The target is a YCII-related domain-containing protein from Bacillales.

Target sequence: MAYFAAILEMQDESKNLTYRPHHLEYLEQLGKEGKVFAKGPFGDGSGGMVIYIADNVEKAKQLAENDPYVQEGVRKLDLREWKLQLVQA

Starting antibody Fv, with each chain numbered sequentially: VH: QVQLVQSGAEVKKPGASVKVSCKASGYTFTNYFMNWVRQAPGQGLEWMGEIYPGSGFAYYDEKFQGRVTMTRDTSISTAYMELSRLRSDDTAVYYCARSDLEGYDDFDYWGQGTTVTVSS VL: DIQMTQSPSFLSASVGDRVTITCRASQSVSKFLAWYQQKPEKAPKRLIYKADTLSSGVPSRFSGSGSGTEFTLTISSLQPEDFATYYCQQGMYLPLTFGQGTKLEIK

Backbone model:
């Protein structure tokens, strides 16, 4: 199990409102399956990020490319493995 | 405290235009969508459209397309809705309402409403 | 357009009663459902979002349930201040649409 950062940069704002509910539903379903670690928008409105949990990059790519935002060209996908280390206070 | 304060009541003749303002305070204006919803006397609620203040991009319900324009001025945290070629059935209370950029398209804060009366 | 149908359109009940209002969507809206309370000459106030999540500052006697096409708003013990009109609203498909409303009166 590894973590993968999917940066979803705005590409076609005219489609964002149409597909946002389907994107949120997709991530909620994957969250129930233990495949999403975290998600959220960037504060400047340029897009958002999803942190996927997958066995390898090929499976993470399948998850990320099945996102309605990516499939419909709403957001541009930049996917990278993230060697997560939580900072303990 | 989040507040949405709208401009005052308007009386218009058929064929005129009206521009309603909605001044936001207590939050970062560009972190939320702004929606416009109207309510005719004795009727339910009708969504008209949404603007993202960050880009100024707006989505309109098809039945208002060509008559409605939604804009904003981020320097004063104010959203605007302009409705043209007014008809008597445009008589309603017009609300601005905020929604979360990553939410479920529900409206957590509403303005007090602006009554627009269209009469000959 | 997604048609949102509320039932009943009018409800009369006594203080202390348990009240249930139903909202039906013409197709699945998943959990993209909110409930609003509107008192005369006031703006609507959100009570519930994401079908079952209580808004901050809303009394715990209010609850929501459902997913897909069928949703309920429940007031577990009706209070005099709950006299209002209630609307459901779907957030999954454009245009965003509201139910026709349920007017709740206290006997």
């Amino acid at each position: 199990m590894a973590y993968f950062a999917a940066i979803l940069e705005m590409q076609d704002e005219s489609k964002n409102l149409t597909y946002r509910p389907h994107h949120l539903e997709y991530l909620e379903q994957l969250g129930k399956e233990g495949k999403v670690f975290a998600k959220g928008p960037f504060g400047d409105g340029s897009g958002g990020m999803v942190i996927y949990i997958a066995d390898n990059v090929e499976k993470a790519k399948q998850l990320a490319e099945n996102d309605p935002y990516v499939q419909e060209g709403v957001r541009k996908l930049d996917l990278r493995e993230w060697k997560l280390q939580l900072v303990q206070a | 405290q989040v507040q949405l304060v709208q401009s005052g009541a308007e009386v218009k003749k058929p064929g005129a235009s009206v521009k309603v303002s909605c001044k936001a305070s207590g939050y970062t204006f560009t972190n939320y969508f702004m929606n416009w919803v109207r309510q005719a006397p004795g009727q339910g609620l009708e969504w008209m459209g949404e603007i993202y203040p960050g880009s100024g991009f707006a989505y309109y319900d098809e039945k208002f397309q060509g008559r409605v324009t939604m804009t904003r001025d981020t320097s004063i945290s104010t959203a605007y809705m302009e409705l043209s070629r007014l008809r008597s059935d445009d008589t309603a209370v017009y609300y601005c309402a905020r929604s979360d950029l990553e939410g479920y398209d529900d409206f957590d804060y509403w303005g007090q409403g602006t009554t627009v009366t269209v009469s000959s | 357009d997604i048609q949102m149908t509320q039932s009943p359109s009018f409800l009369s009940a006594s203080v202390g009663d348990r009240v249930t209002i139903t909202c039906r969507a013409s197709q699945s809206v998943s959990k993209f459902l909110a409930w609003y309370q509107q008192k005369p000459e006031k703006a609507p106030k959100r009570l519930i979002y994401k079908a079952d999540t209580l808004s901050s500052g809303v009394p715990s006697r209010f609850s929501g349930s459902g997913s897909g096409t069928e949703f309920t708003l429940t007031i577990s013990s009706l209070q005099p201040e709950d006299f209002a009109t209630y609307y459901c609203q779907q957030g999954m498909y454009l245009p965003l649409t509201f139910g026709q409303g349920t007017k709740l009166e206290i006997k």

All structures and effects described here are model-based predictions, and none has been tested by experiment.

## Mutant 1

Light-chain S30Y replaces a CDR-L1 serine that hydrogen-bonds to target Glu25. According to the prediction, this mutant binds far worse than the starting design, which remains the running best. No reliable pose emerges, so it can only be inferred that tyrosine is too long to place its hydroxyl as serine does.

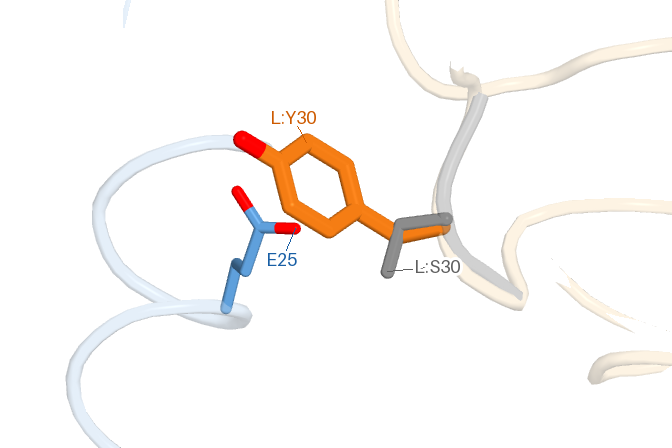
Light-chain S30Y overlaid on the earlier design's pose near target Glu25, with the old side chain gray, the new one orange and target residues blue. Only one of the repeated predictions is pictured each time, with dashes for its possible hydrogen bonds; the description keeps to bonds found in a majority of the models.

## Mutant 2

Light-chain F32G+M92I alters CDR-L1 Phe32, which rests against target Pro21 and Leu24, and CDR-L3 Met92, which grazes target Pro21, His22 and Glu25. The predicted outcome is a strongly destabilized complex. The antibody cannot be placed with confidence. Loss of the aromatic ring is a plausible cause, although the two substitutions are not separated.

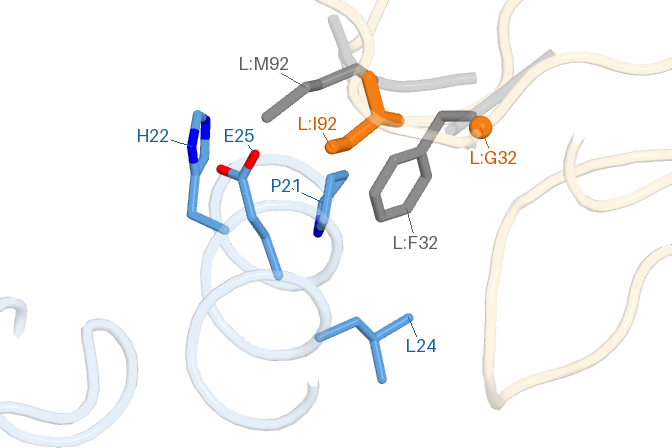
Light-chain F32G+M92I overlaid on the earlier design's pose, with target Pro21, His22, Leu24 and Glu25.

## Mutant 3

Heavy-chain S55H+E102R changes CDR-H2 Ser55, hydrogen-bonded to target Glu13, and CDR-H3 Glu102, which lies against target Pro41. For this mutant, the interface is predicted to bind far worse. Its binding mode is uncertain; added bulk at either site, or the charge reversal, could be responsible.

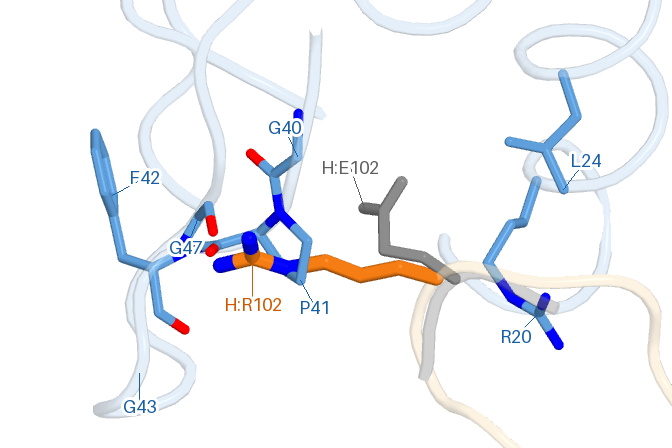
Heavy-chain E102R overlaid on the earlier design's pose, among target residues including Arg20, Leu24, Gly40 and Pro41.

## Mutant 4

Heavy-chain Y52S removes a CDR-H2 ring that sits against target Gly45. The substitution is predicted to make the antibody bind better, and it is carried forward. Ser52 only brushes target Glu13, but contacts shift elsewhere. Heavy-chain Glu50 and Glu102 form salt bridges with target Arg20 and Arg75, respectively, and heavy-chain Asn31 meets target Gly43. Heavy-chain Gly103 loses its backbone hydrogen bond to target Arg20. The smaller side chain may let the neighboring loops settle more favorably.

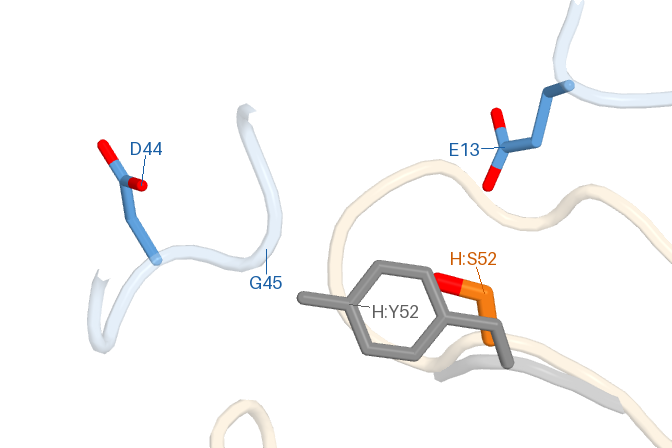
Heavy-chain Y52S with target Glu13, Asp44 and Gly45.

## Mutant 5

Heavy-chain N31Y+F57D replaces CDR-H1 Asn31, in contact with target Gly43, and CDR-H2 Phe57, which covers target Glu13 and Ser14. The modelled grip on the target loosens sharply, and no dependable pose is obtained. Tyrosine may crowd the target loop, while aspartate would replace a packing surface with a negative charge near target Glu13.

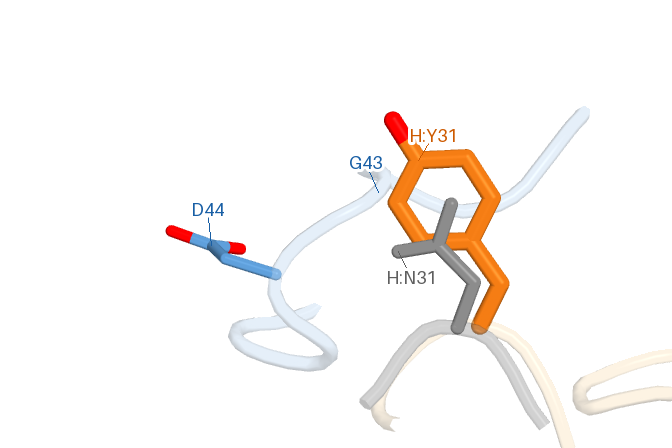
Heavy-chain N31Y with target Gly43 and Asp44.

## Mutant 6

Heavy-chain T30I+D105G changes CDR-H1 Thr30, in marginal contact with target Gly43, and CDR-H3 Asp105, salt-bridged to target Arg20. According to the prediction, this mutant binds far better than the running best, and both substitutions are kept.

Ile30 packs against target Asp44, while Gly105 hardly reaches target Arg20. Heavy-chain Gly103 regains its backbone bond to that arginine, heavy-chain Tyr104 meets target Leu24, and light-chain Phe32 extends to target Glu25. In exchange, heavy-chain Phe33 and Glu50 lose their packing and salt bridge with target Arg20, and light-chain Tyr93 leaves target His22. The new isoleucine contact, a more pliable CDR-H3, or both may outweigh the lost salt bridges.

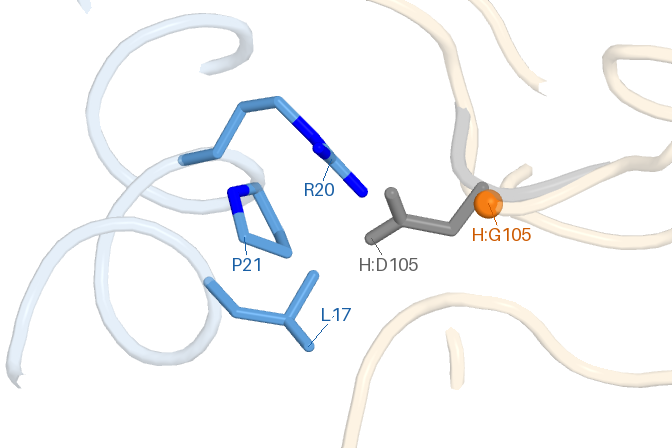
Heavy-chain D105G with target Leu17, Arg20 and Pro21.

## Mutant 7

Light-chain S30I removes the hydroxyl that bonds to target Glu25. The computed outcome is a much less stable complex. Ile30 packs against the glutamate, but light-chain Phe32 no longer does, and heavy-chain Gly103 loses its bond to target Arg20. Together with mutant 1, this suggests that the position needs a small hydrogen-bond donor.

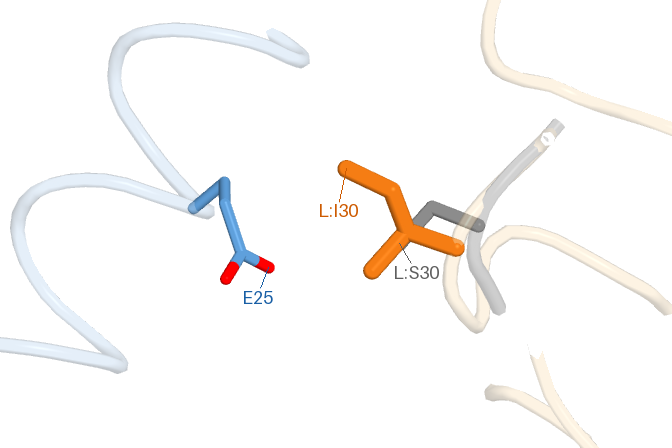
Light-chain S30I with target Glu25.

## Mutant 8

Heavy-chain I30T+S52Y restores two starting residues, replacing Ile30, which contacts target Asp44, and Ser52, which skims target Glu13. For this mutant, the interface is expected to bind far worse.

Tyr52 lies on target Gly45 and bonds to the backbone of target Asp44, whereas Thr30 scarcely meets target Gly43. The contacts of heavy-chain Phe33 and Glu50 and light-chain Tyr93 lost in mutant 6 return, and those gained by heavy-chain Gly103 and Tyr104 disappear. Heavy-chain Gly105 is still present, so by itself it appears unable to hold the favored arrangement.

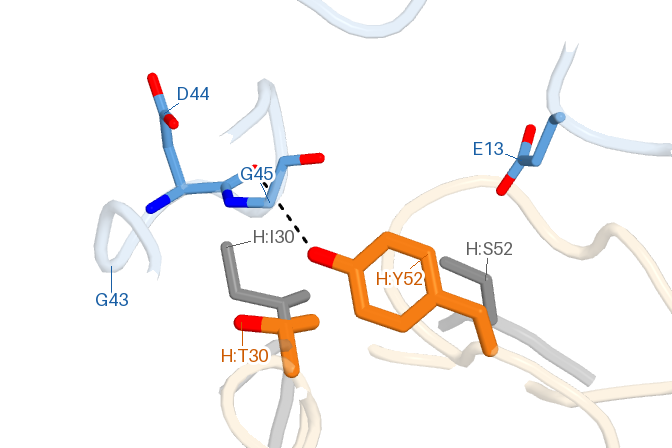
Heavy-chain I30T+S52Y with target Glu13, Gly43, Asp44 and Gly45.

## Mutant 9

Heavy-chain N31S + light-chain L96Y changes an asparagine resting on target Gly43 and a CDR-L3 leucine with no persistent target contact. The pair is predicted to make the antibody bind better, and this mutant becomes the running best. Ser31 keeps the packing and adds a hydrogen bond to the backbone of target Gly43. Tyr96 hydrogen-bonds to target Arg20, as does the backbone of heavy-chain Asp100. Both new hydroxyl-bearing residues find partners, so either may contribute.

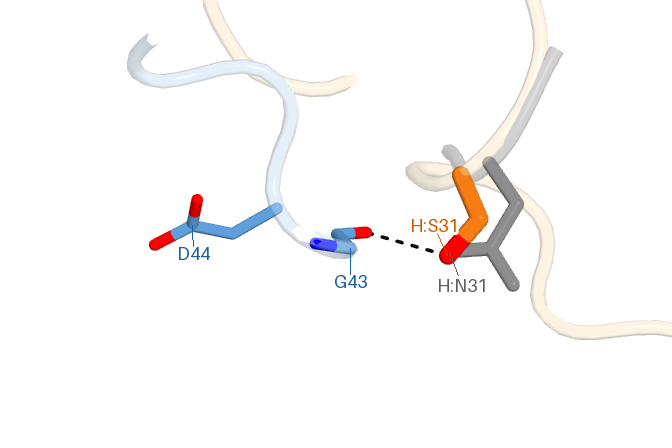
Heavy-chain N31S with target Gly43 and Asp44.

## Mutant 10

Heavy-chain S55D + light-chain F32L replaces the serine bonded to target Glu13 and the ring spanning target Pro21, Leu24 and Glu25. The predicted grip loosens greatly. With no trustworthy pose, the causes are conjectural: aspartate may repel target Glu13, and leucine may cover the helix less fully than a flat ring.

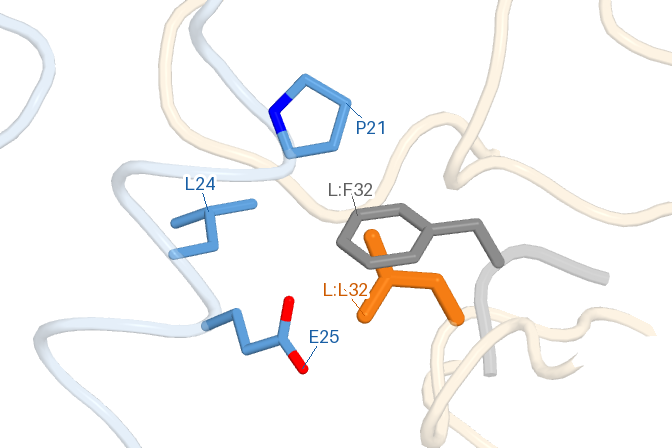
Light-chain F32L with target Pro21, Leu24 and Glu25.

## Mutant 11

Heavy-chain Y59G + light-chain Y96W changes a CDR-H2 tyrosine lying against target Leu17 and the CDR-L3 tyrosine bonded to target Arg20. According to the prediction, this mutant binds worse than the running best. Gly59 makes no lasting contact, and Trp96 packs against target Leu17. Target Arg20 also loses its bonds to the backbones of heavy-chain Asp100 and Gly103, engaging heavy-chain Phe33 and Glu50 instead. Either the missing ring or this rearrangement could explain the decline.

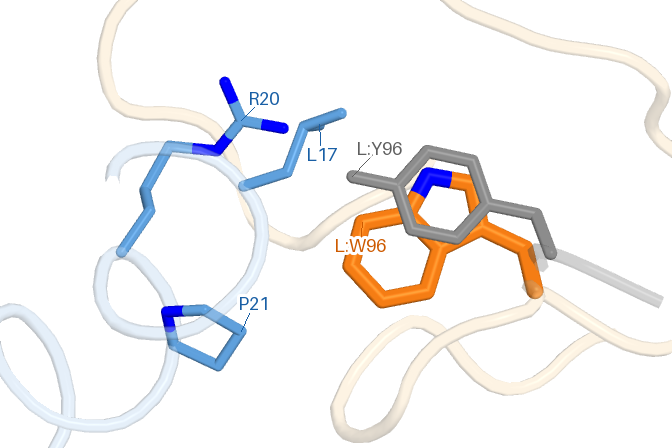
Light-chain Y96W with target Leu17, Arg20 and Pro21.

## Mutant 12

Heavy-chain D106S + light-chain L94V alters a CDR-H3 aspartate with no consistent target contact and a CDR-L3 leucine touching target Leu17. The modelled outcome is a destabilized complex. Val94 still reaches target Leu17, where heavy-chain Trp47 takes over from heavy-chain Glu50. Target Arg20 trades its bond to heavy-chain Asp100 for contacts with heavy-chain Phe33 and Glu50, and heavy-chain Ser31 loses its packing against target Gly43. The effect may be indirect and cannot be assigned to either substitution.

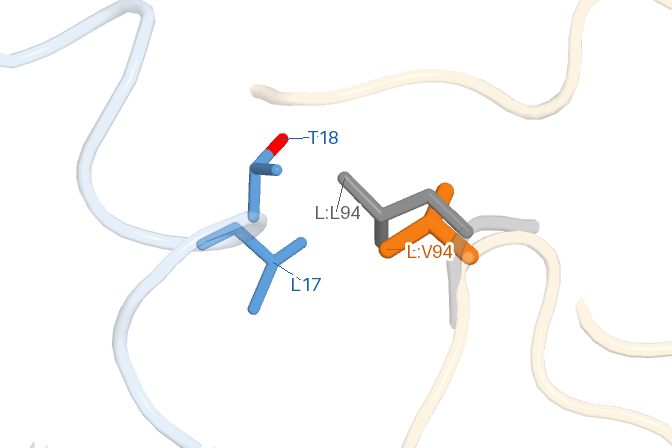
Light-chain L94V with target Leu17 and Thr18.

## Mutant 13

Heavy-chain E102T + light-chain Y96T replaces the glutamate that lies along target Gly40 and Pro41 and pairs with target Arg75, and the tyrosine bonded to target Arg20. For this mutant, the interface is computed to bind far worse. Thr102 retains only target Pro41, and Thr96 has no stable contact. Heavy-chain Ser31 and Tyr104 also lose packing. The threonines are probably too short to reach the two arginines.

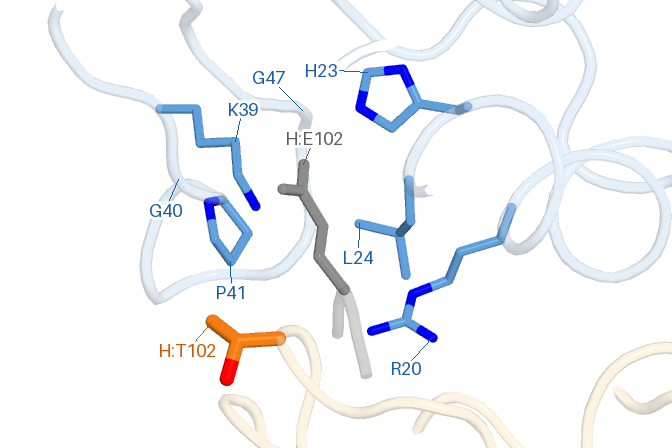
Heavy-chain E102T among target residues including Arg20, Lys39, Gly40 and Pro41.

## Mutant 14

Heavy-chain I30T+G105S changes the isoleucine against target Asp44 and the glycine that just reaches target Arg20. The pair is predicted to make the antibody bind worse. Thr30 only skirts target Gly43, Asp44 and Gly45, and heavy-chain Ser31 loses its packing. Ser105 hydrogen-bonds to target Arg20, but the backbone of heavy-chain Asp100 no longer does. The new bond apparently fails to offset these losses.

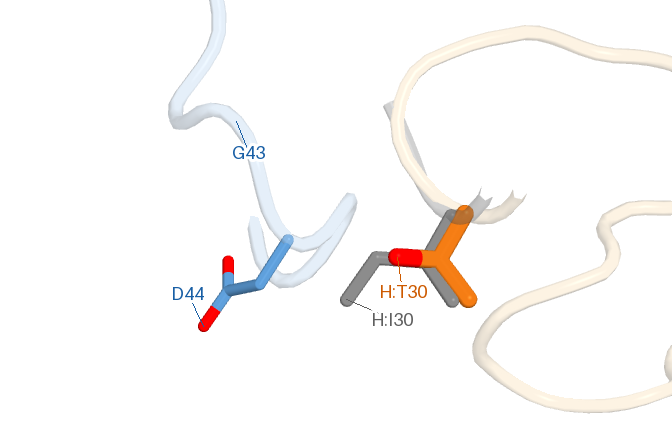
Heavy-chain I30T with target Gly43 and Asp44.

## Mutant 15

Heavy-chain F33Y + light-chain F32Y adds a hydroxyl to two rings. The first, in CDR-H1, lightly touches target Asn16 and Arg20; the second covers target Pro21, Leu24 and Glu25. The computed grip loosens markedly. Tyr33 hydrogen-bonds to target Asn16 and Tyr32 to the backbone of target Pro21. However, Tyr32 no longer packs against target Leu24, and heavy-chain Glu102 loses its salt bridge to target Arg75. Accommodating the hydroxyls may displace more valuable contacts.

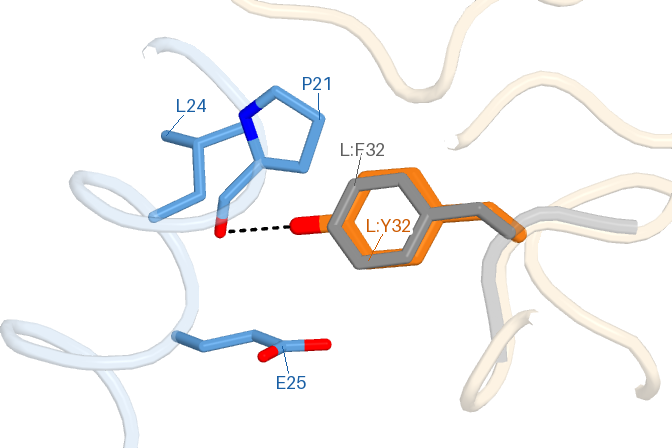
Light-chain F32Y with target Pro21, Leu24 and Glu25.

## Mutant 16

Heavy-chain E102A + light-chain S30P replaces the glutamate contacting target Gly40, Pro41 and Arg75 and the serine bonded to target Glu25. According to the prediction, this mutant binds worse than the running best.

Ala102 touches target Pro41 and bonds through its backbone to target Arg20, while Pro30 rests on target Glu25. Heavy-chain Tyr59 gains contacts with target Glu13, Ser14 and Asn16, but heavy-chain Asp100 and light-chain Tyr96 release target Arg20, and heavy-chain Ser31 loses packing. The gains seem to compensate only partly for the lost polar interactions.

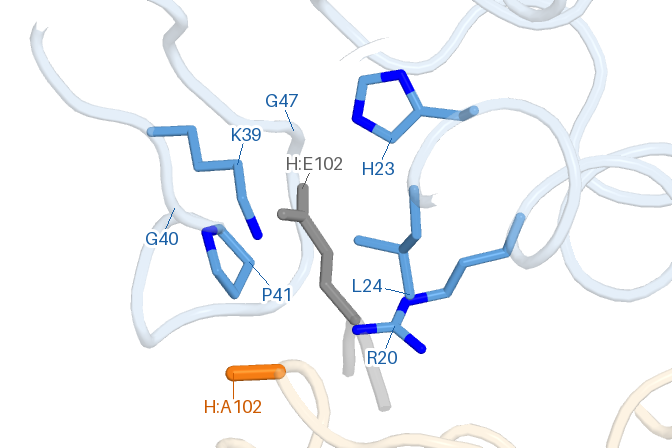
Heavy-chain E102A among target residues including Arg20, Lys39, Gly40 and Pro41.

## Mutant 17

Heavy-chain S55Y+Y59E changes the serine bonded to target Glu13 and the tyrosine against target Leu17. The predicted outcome is a less stable complex. Tyr55 packs against target Met10, Glu13 and Ser46 without the hydrogen bond, and Glu59 still touches target Leu17. The missing bond, or a charge beside a hydrophobic side chain, may be the cost.

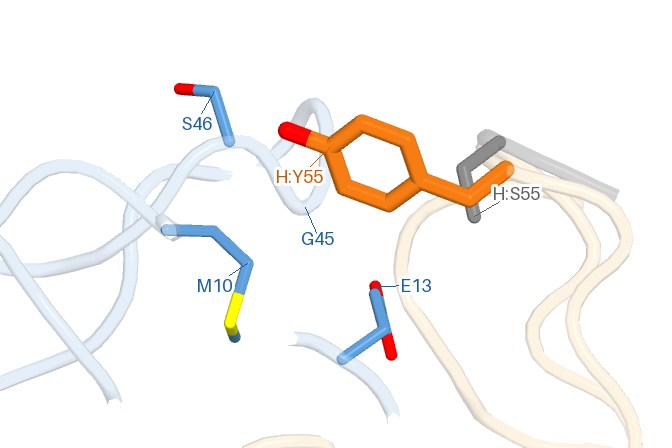
Heavy-chain S55Y with target Met10, Glu13, Gly45 and Ser46.

## Final design

The overall best is mutant 9, predicted to bind far better than the start and modelled with a confident interface. It carries heavy-chain T30I+N31S+Y52S+D105G and light-chain L96Y.

Final sequence: VH: QVQLVQSGAEVKKPGASVKVSCKASGYTFISYFMNWVRQAPGQGLEWMGEISPGSGFAYYDEKFQGRVTMTRDTSISTAYMELSRLRSDDTAVYYCARSDLEGYGDFDYWGQGTTVTVSS VL: DIQMTQSPSFLSASVGDRVTITCRASQSVSKFLAWYQQKPEKAPKRLIYKADTLSSGVPSRFSGSGSGTEFTLTISSLQPEDFATYYCQQGMYLPYTFGQGTKLEIK

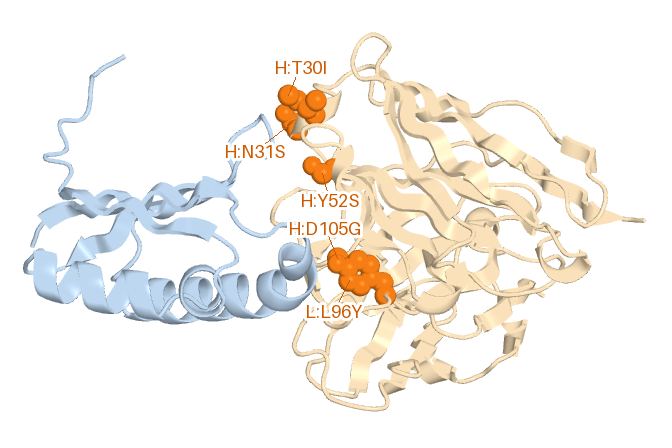
The whole final complex, with the target pale blue, the binder pale orange and side chains that differ from the start as orange spheres.

The predictions favor surrounding target Arg20 with hydrogen bonds from light-chain Tyr96 and the backbones of heavy-chain Asp100, Leu101 and Gly103, with glycine at heavy-chain position 105. The favored salt bridge joins heavy-chain Glu102 to target Arg75. Near the target's Gly43–Gly45 loop, the preferred heavy-chain set is a hydrophobic Ile30 with small Ser31 and Ser52.

Along the target's helical surface, the predictions favor rings and aliphatic side chains: heavy-chain Phe57 on target Glu13 and Ser14, heavy-chain Tyr59 and light-chain Leu94 on target Leu17, and light-chain Phe32 and heavy-chain Tyr104 on target Leu24. Small donors, heavy-chain Ser55 and light-chain Ser30, suit target Glu13 and Glu25, respectively.

They disfavor enlarging these serines, trimming the packing residues, removing the charge of heavy-chain Glu102, placing acids near target Glu13 or Leu17, and adding hydrogen bonds at the expense of existing contacts. Only the preferences at heavy-chain position 52 and light-chain position 30 rest on single substitutions; the others are inferred from paired changes or modelled contacts.